Biochemist: The site on this phosphoglycolate phosphatase poses a mixed problem. Several acidic side chains crowd together, basic ones lie to one side, and a helix close by shows greasy residues. How does one small protein answer all three? The two chains are these.

Target, phosphoglycolate phosphatase: MRVLIEVPLLICDFDGTVARLHLDWRALKQRLARAAQGWGMVWDEGAGIDKNLRRLRIEKGGDAFKELCRLIAEEEAAAFDPASVHPVLYEVLRKRRSRPVGIVSSNTHAALSQIFNHSIWREITPYIVGKEDVWSGKPSPEGLLKVCHFFNIDPRNAIYVGDTELDQLAAFQAGITFVNIEQCI

Starting binder, 65 residues: MRSMTAEEARDFVREHASPPVAEAVFDRFLYLASKFGPPDVEEGVLILRFLISLEEERQRAAAAQ

Predicted complex (target, then binder):
């Protein structure tokens, strides 16, 4: 815990790490498929949301991508419950004071920005890298490297806290020390 | 970009890891794919190589105890 407070750069995943979002994924996928059809793209039910969005972005352009991200962000922001905030990690974030904090998440930047406007966060203002901000999501190191670049901090002086092997692989590829959130209990 | 199939993943782990490692990794890969969607083939190979390395380290550490 003290290492997470004192490290020059702390980066966290959001969903499953800082808090937990409970979305109706089936309903969201149906909304997204319908919106994609309106842009002339048939949703691939076997591919998952992120691959379908990448295809939409390539085939139909930025406006299509932004519309579907807006739909996702509505559901993500609505799903936030302050009671789900991880209490140990929240205390770490509070004790960091003005030390650099980043969020790297497959959730939308728009939803995360709205979530971090909630009063629970007080002075905690992370630099956010969400779904819209990267070409490639985890396990790509792209988002992690963006945070390091923004703060001008060497990846060797950063820690990434997450909950899956995809998070761990992204950190490994970025040269960033990985901590699993279960170690913060 | 073509999604990696479960059969391709199974064949990959059996080719690149011992049976106990391959079984653990394949089960974990299926879980991740069910939760986050299947990766494309190139990304799937990267993920599988990483999962194999983690599981080999885990099993090596367990044997040393």
């Amino acid at each position: 815990m003290r290492v997470l407070i004192e490290v020059p750069l702390l980066i966290c995943d959001f969903d499953g790490t800082v808090a937990r979002l409970h979305l109706d994924w089936r309903a969201l996928k149906q909304r997204l498929a319908r919106a994609a059809q309106g842009w002339g793209m048939v949703w691939d039910e076997g591919a998952g949301i992120d691959k379908n969005l990448r295809r939409l972005r390539i085939e139909k352009g930025g406006d299509a991508f932004k519309e579907l991200c807006r739909l996702i962000a509505e559901e993500e922001a609505a799903a936030f419950d302050p009671a789900s905030v991880h209490p140990v990690l929240y205390e770490v974030l509070r004790k960091r004071r003005s030390r650099p904090v980043g969020i790297v998440s497959s959730n939308t930047h728009a939803a995360l920005s709205q979530i971090f406007n909630h009063s629970i966060w007080r002075e905690i203002t992370p630099y956010i890298v969400g779904k819209e901000d990267v070409w490639s999501g985890k396990p790509s190191p792209e988002g992690l490297l963006k945070v390091c670049h923004f703060f001008n901090i060497d990846p060797r002086n950063a820690i990434y806290v997450g909950d899956t092997e995809l998070d761990q692989l992204a950190a490994f590829q970025a040269g960033i020390t990985f901590v699993n959130i279960e170690q913060c209990i | 970009m073509r999604s990696m199939t479960a059969e391709e993943a199974r064949d990959f782990v059996r080719e690149h890891a011992s049976p106990p490692v391959a079984e653990a990794v394949f089960d974990r890969f299926l879980y991740l794919a069910s939760k986050f969607g299947p990766p494309d083939v190139e990304e799937g190979v990267l993920i599988l190589r990483f999962l194999i390395s983690l599981e080999e380290e885990r099993q090596r550490a367990a044997a040393a105890q």

Structural biologist: On the target, the acids include D13, D15, D163, E165 and D167, the basic residues are K51, R55 and K138, and L166, L169 and F172 supply the grease. The binder meets them mainly with helices 2 and 3 and its first few residues. Both the structures and the effects discussed here were computed, from models and interface scores; no experiment stands behind them.

Biochemist: The first step is K35R. K35 sits near the end of the binder's helix 2 and has no steady contact with the target. What does the mutation do?

Structural biologist: It ranks better, so R35 joins the baseline. R35 forms a salt bridge with the target's D163, and the binder's L54 now also packs against E165. Arginine is longer than lysine and spreads its charge over a wider group, which probably helps it engage this acidic corner.

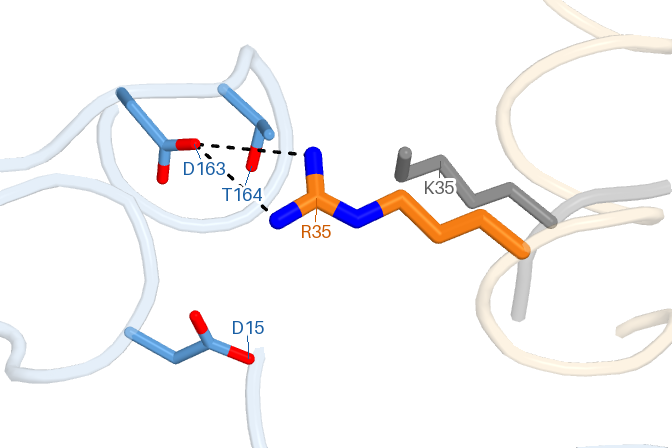
K35R, with the old side chain in gray, the new one in orange and the target's D15, D163 and T164 in blue. These views use one predicted model apiece and draw its polar contacts as dashes; only those that persist from model to model count as bonds in the text.

Biochemist: Next is F50Y, in the middle of helix 3. F50 lies against Q168 and L169 of the target. Tyrosine keeps the ring and adds a hydroxyl.

Structural biologist: By the model, this variant is far less likely to bind, and F50 stays. Y50 still covers Q168 and L169 and even reaches F172, so the contacts don't explain the drop. One possible reason is the cost of burying a polar hydroxyl against a greasy surface.

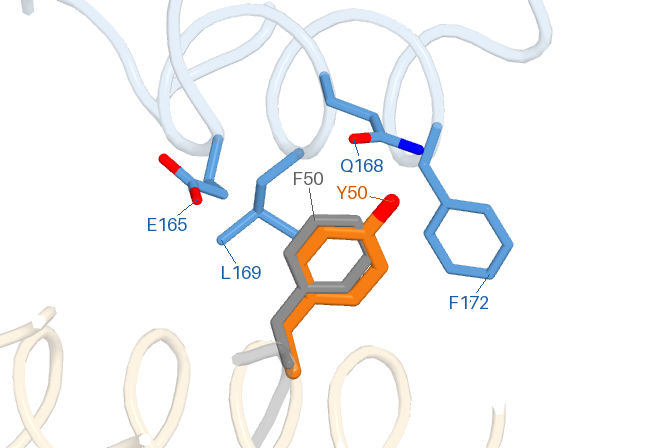
F50Y beside the target's E165, Q168, L169 and F172.

Biochemist: Now three mutations at once: L32M, R35Y and E43D. L32 packs on the target's T164 and L166, R35 pairs with D163, and E43 rests on P139.

Structural biologist: The modelled interface deteriorates severely, and the baseline is unchanged. The model finds no reliable placement for the variant, so its new contacts can't be read. Tyrosine has no positive charge to offer D163, which may contribute, but the three effects can't be separated.

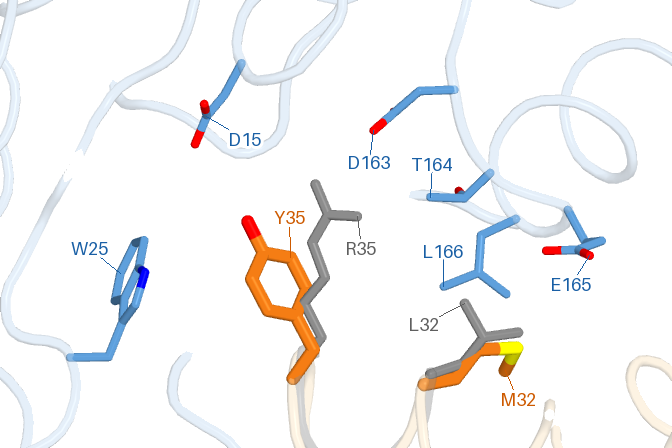
R35Y and L32M, laid onto the earlier design's pose, with the target's D15, W25, D163, T164, E165 and L166.

Biochemist: Another triple: V13L in helix 1, with V45A and I47V in helix 3. V13 and V45 have no steady target contact, while I47 packs on P139 and L166.

Structural biologist: This combination ranks worse and is dropped. L13 and A45 still touch nothing on the target. V47 keeps L166 but loses P139, as might be expected of a shorter side chain. That loss is the only visible change at these three positions, though it doesn't prove that I47V is to blame.

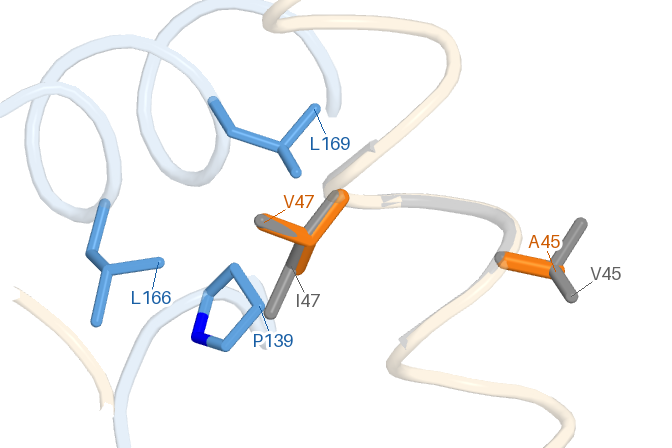
I47V and V45A near the target's P139, L166 and L169.

Biochemist: The next step combines R28N, F36V and E43A. In helix 2, R28 forms a salt bridge with E165, and F36 packs on T164 and L166. E43, in helix 3, lies on P139.

Structural biologist: Together they are predicted to impair binding badly, and the baseline holds. No dependable pose emerges. All three replacements are smaller, and N28 can't pair its charge with E165, so lost charge and lost surface are both plausible causes.

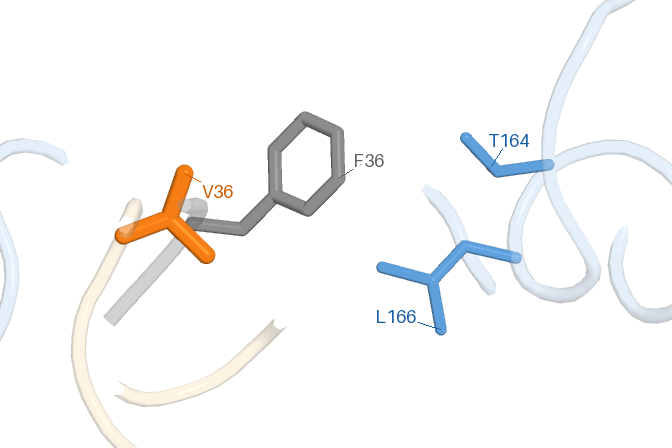
F36V, laid onto the earlier design's pose, with the target's T164 and L166.

Biochemist: Then S3E, R28W and I47W. S3, in the loop before helix 1, hydrogen-bonds to K51. R28 pairs with E165, and I47 packs on P139 and L166.

Structural biologist: This set is computed to be strongly unfavorable and isn't kept. The model can't place the complex with confidence. A glutamate near K51 looks reasonable on charge alone, but W28 gives up the positive charge facing E165, and W47 puts a much bulkier group where isoleucine fitted. Which change matters most remains open.

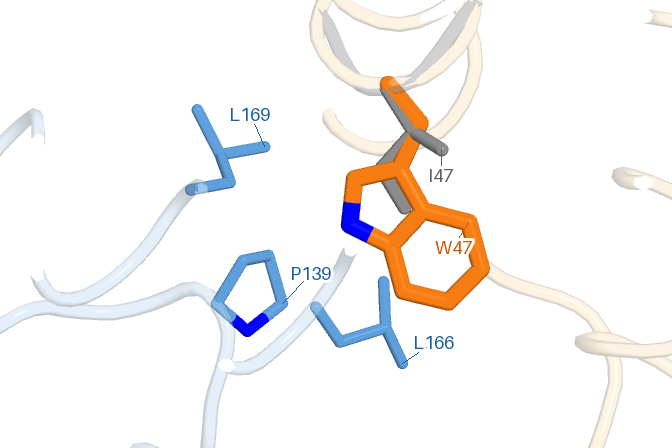
I47W, laid onto the earlier design's pose, with the target's P139, L166 and L169.

Biochemist: Back to helix 3 with F50W alone. F50 covers Q168 and L169, and tryptophan offers a larger aromatic surface.

Structural biologist: It ranks far worse, so phenylalanine remains. Yet W50 touches more of the target: it packs on E165, Q168, L169 and F172, and its side chain hydrogen-bonds to the backbone of E165. Contact count is clearly a poor guide here. The larger ring system may simply fit less well, though the contacts don't show that.

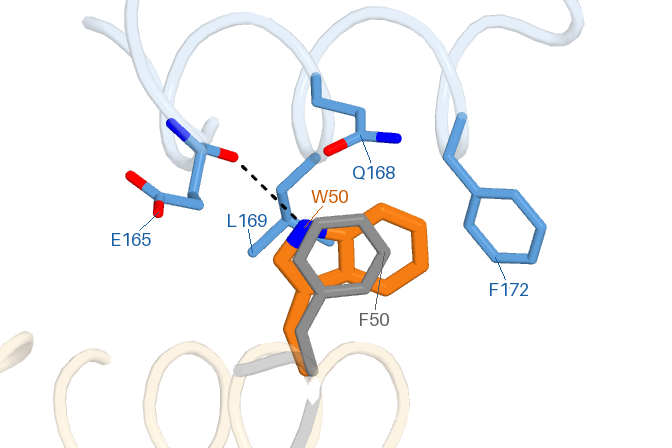
F50W beside the target's E165, Q168, L169 and F172.

Biochemist: F50Y returns, now with F36N and E43K. The baseline side chains lie on T164 and L166 (F36), P139 (E43), and Q168 and L169 (F50).

Structural biologist: The trio is far less likely to bind, by the model, and is set aside. Its pose is too uncertain to interpret. F50Y alone was already very unfavorable, so it may account for much of this. N36 also swaps a greasy ring for a small polar group, and K43 reverses a charge, but neither effect is isolated.

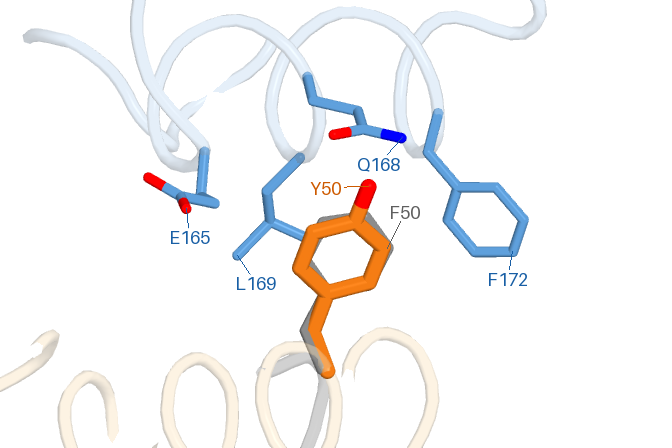
F50Y from the triple variant, laid onto the earlier design's pose, with the target's E165, Q168, L169 and F172.

Biochemist: What about F50M by itself? Methionine is greasy and flexible, but not aromatic, and it would have to cover the same Q168 and L169.

Structural biologist: The modelled interface deteriorates sharply, and F50 is retained. The complex no longer settles into a trustworthy arrangement. Greasiness alone doesn't seem to be enough; the flat, rigid ring probably matters too.

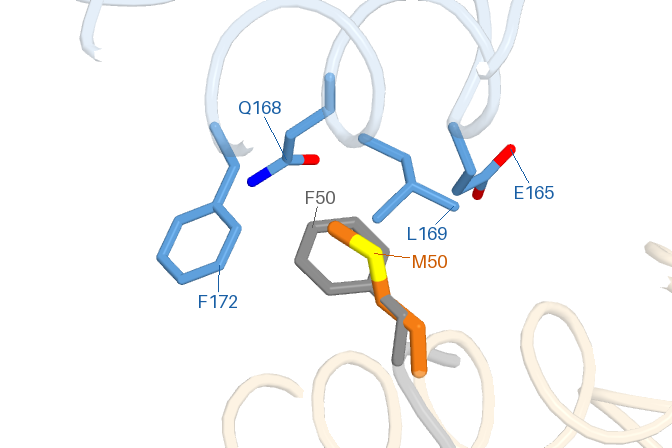
F50M beside the target's E165, Q168, L169 and F172.

Biochemist: Next come S3A, F36V and L46W. S3 hydrogen-bonds to K51, F36 packs on T164 and L166, and L46, in helix 3, packs on L169.

Structural biologist: They are jointly predicted to impair binding by a wide margin, so none is carried forward. Again there is no pose to rely on. A3 loses the hydroxyl that reached K51, V36 covers less surface, and W46 is much larger than leucine. Any of these could hurt, and the step can't say which does.

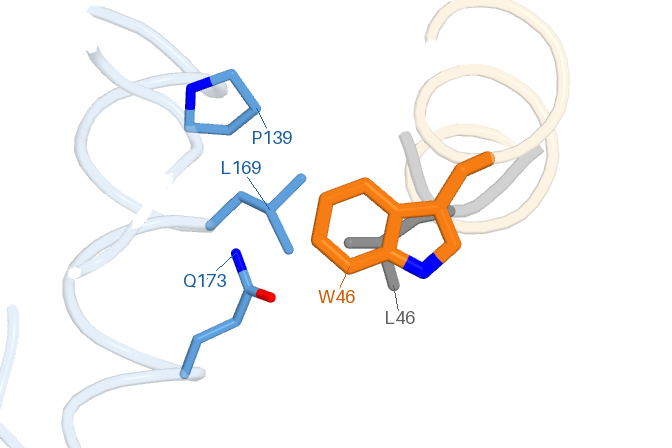
L46W with the target's P139, L169 and Q173.

Biochemist: R35Q is a single mutation. R35 holds its salt bridge with the target's D163, and glutamine is polar but neutral.

Structural biologist: This one is computed to be highly unfavorable, and R35 stays. The predicted complex loses its definition, so no contacts can be assigned to Q35. Glutamine can still hydrogen-bond but can't form a salt bridge, which suggests that the positive charge matters beside D163.

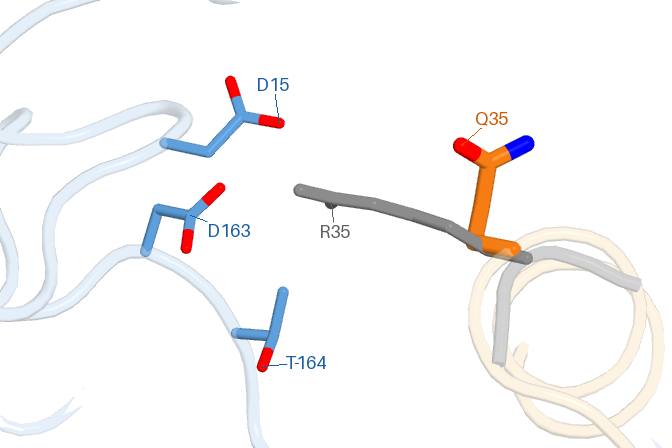
R35Q, laid onto the earlier design's pose, with the target's D15, D163 and T164.

Biochemist: E43L is also tested alone. E43 packs on P139, and leucine would make that contact greasier.

Structural biologist: It ranks worse, though not drastically, and the baseline keeps E43. L43 still packs on P139. Nearby, the backbone hydrogen bond to K51 passes from the binder's P38 to its M1. Losing a negative charge close to the basic K51 may be the cost, but that is only an inference.

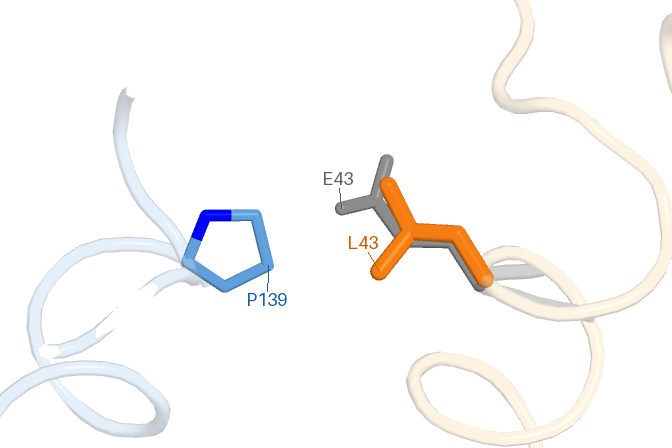
E43L beside the target's P139.

Biochemist: Now F36Y. F36 packs on T164 and L166, and tyrosine adds a hydroxyl to the same ring, as it did at position 50.

Structural biologist: Here the mutation is predicted to improve binding, and Y36 enters the baseline. It keeps both packing contacts and gains a hydrogen bond to T164. The likely difference is that this hydroxyl finds a polar partner.

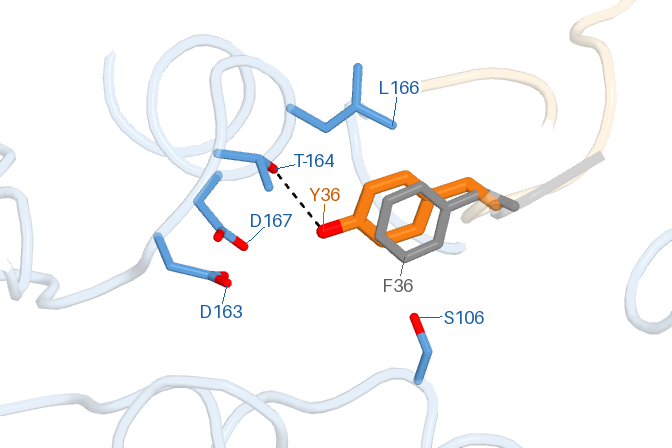
F36Y with the target's S106, D163, T164, L166 and D167.

Biochemist: The following step joins S3T, V13A and V41P. In the current baseline, S3's side chain hydrogen-bonds to the backbone of G46. V13 in helix 1 and V41 at the start of helix 3 have no steady target contact.

Structural biologist: The set ranks better and becomes the new baseline. T3 packs on A47 instead of bonding to G46, while A13 and P41 still touch nothing. R28 no longer packs on E165, nor P38 on G46, so the contacts don't account for the gain. Proline is often tolerated in a helix's first turn, and P41 might steady the binder itself, but the credit belongs to the set.

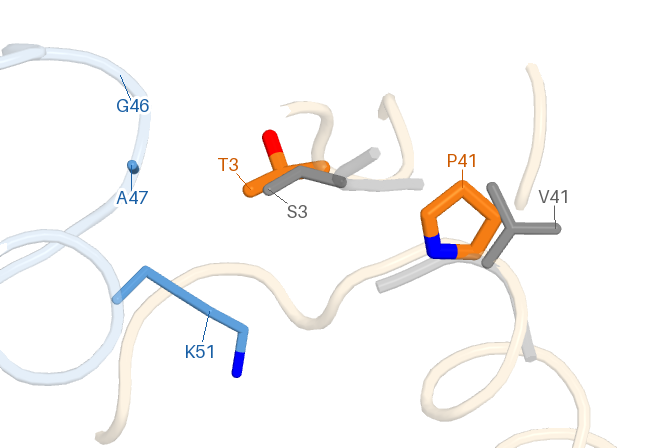
S3T and V41P with the target's G46, A47 and K51.

Biochemist: Against this baseline, F50Y is tried once more. F50 now packs on Q168, L169 and F172.

Structural biologist: By the model, it is again much less likely to bind, and F50 remains. Y50 makes the same three contacts, so they can't explain the difference. A hydroxyl buried without a good partner remains a reasonable guess.

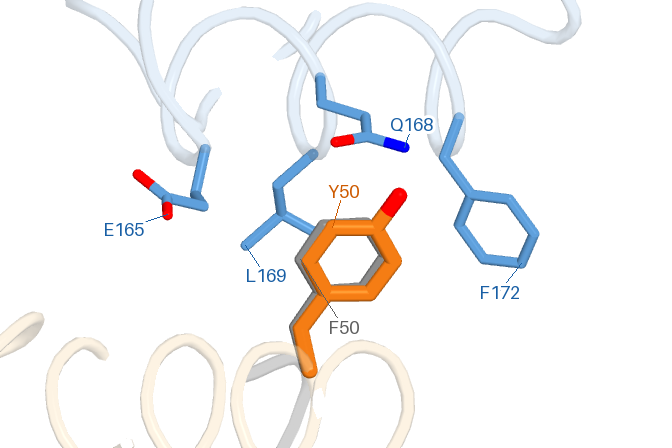
F50Y, in the later baseline, beside the target's E165, Q168, L169 and F172.

Biochemist: The next triple is M1Q, D40R and F50L. M1 packs on D44, A47, K51, N52 and R55. D40, in the loop before helix 3, just grazes K51, and F50 covers Q168, L169 and F172.

Structural biologist: The modelled interface is severely weakened, and the baseline stands. No firm pose is found. R40 would bring positive charge towards K51, Q1 is less greasy than methionine, and L50 lacks the aromatic ring. All three are plausible liabilities, and none is isolated.

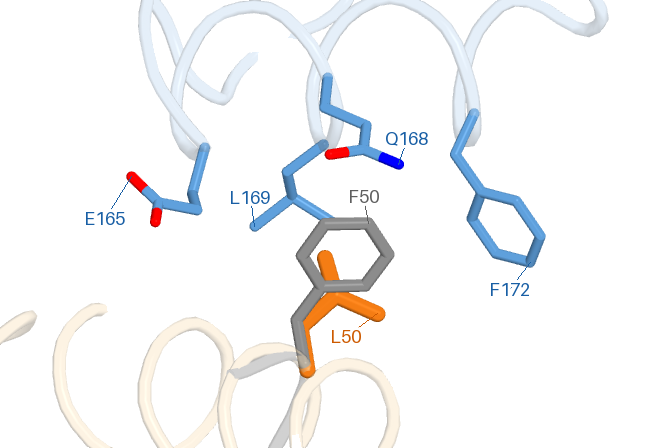
F50L, laid onto the earlier design's pose, with the target's E165, Q168, L169 and F172.

Biochemist: M1W tests the first residue alone, replacing methionine's broad contact with D44, A47, K51, N52 and R55.

Structural biologist: The prediction barely moves, and M1 is kept. W1 shifts to pack on R54 and R55. This edge of the interface seems to accept different large, greasy side chains.

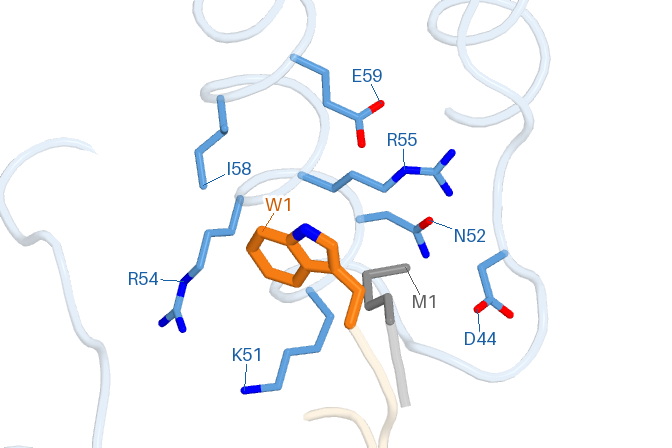
M1W with the target's D44, K51, N52, R54, R55, I58 and E59.

Biochemist: And D40N? D40 makes only a marginal contact with K51, and asparagine has a similar size without the charge.

Structural biologist: It ranks worse, so D40 stays. N40 keeps the same marginal contact, while E43 loses its packing on P139. Removing a negative charge near a lysine is a plausible cause.

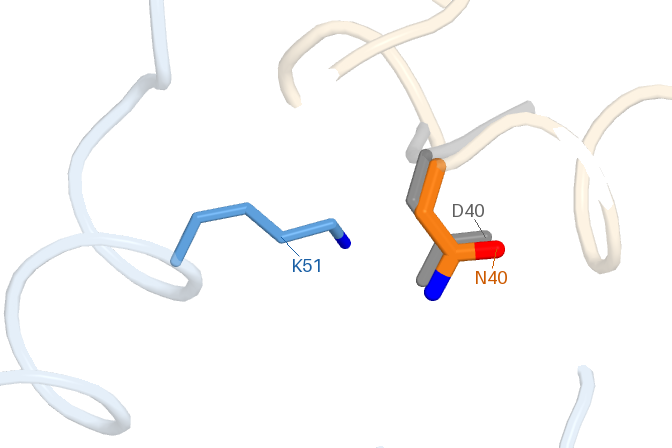
D40N beside the target's K51.

Biochemist: Which design finishes best?

Structural biologist: The baseline that carries K35R, F36Y, S3T, V13A and V41P. It ranks far better than the start, and its modelled interface is confident.

Final binder: MRTMTAEEARDFAREHASPPVAEAVFDRFLYLASRYGPPDPEEGVLILRFLISLEEERQRAAAAQ

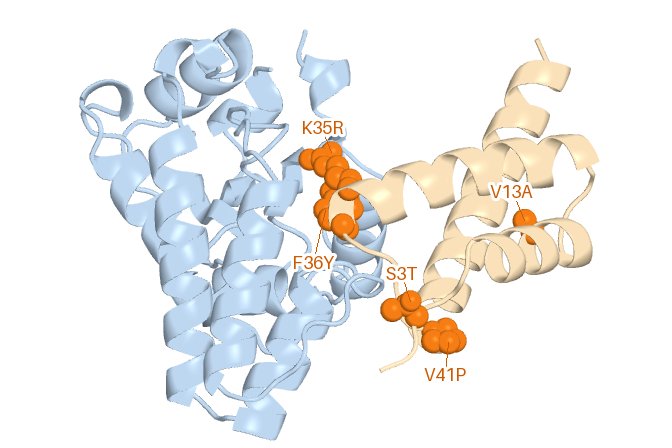
The whole final complex, with the target in pale blue, the binder in pale orange, and the side chains that differ from the start as orange spheres.

Biochemist: So what does this target want from a binder?

Structural biologist: The predictions favor a phenylalanine at 50, against Q168, L169 and F172. Tyrosine, tryptophan and methionine each fail badly there alone, and leucine fails in company. Position 35 wants arginine: in the final model it pairs with D163 and also hydrogen-bonds to the backbone of D15. Lysine ranks lower, and neutral glutamine much lower.

Biochemist: And around those two?

Structural biologist: Position 36 favors an aromatic ring with a hydroxyl that can reach T164. Facing K51, acids look best: E43, which forms a salt bridge with it in the final model, and D40. Neutral replacements at either position rank worse. I47 suits the surface formed by P139 and L166, and R28 suits E165, but their replacements came only in groups, so those lessons are softer. The same goes for T3 and for keeping L46. Position 1 is more forgiving, at least between methionine and tryptophan.

Biochemist: What should a designer avoid?

Structural biologist: Avoid removing the positive charge beside D163, or adding a hydroxyl on the greasy patch around L169 and F172. Above all, don't judge a mutation by its contacts alone: at position 50, variants that touch as much or more are still predicted to be far worse.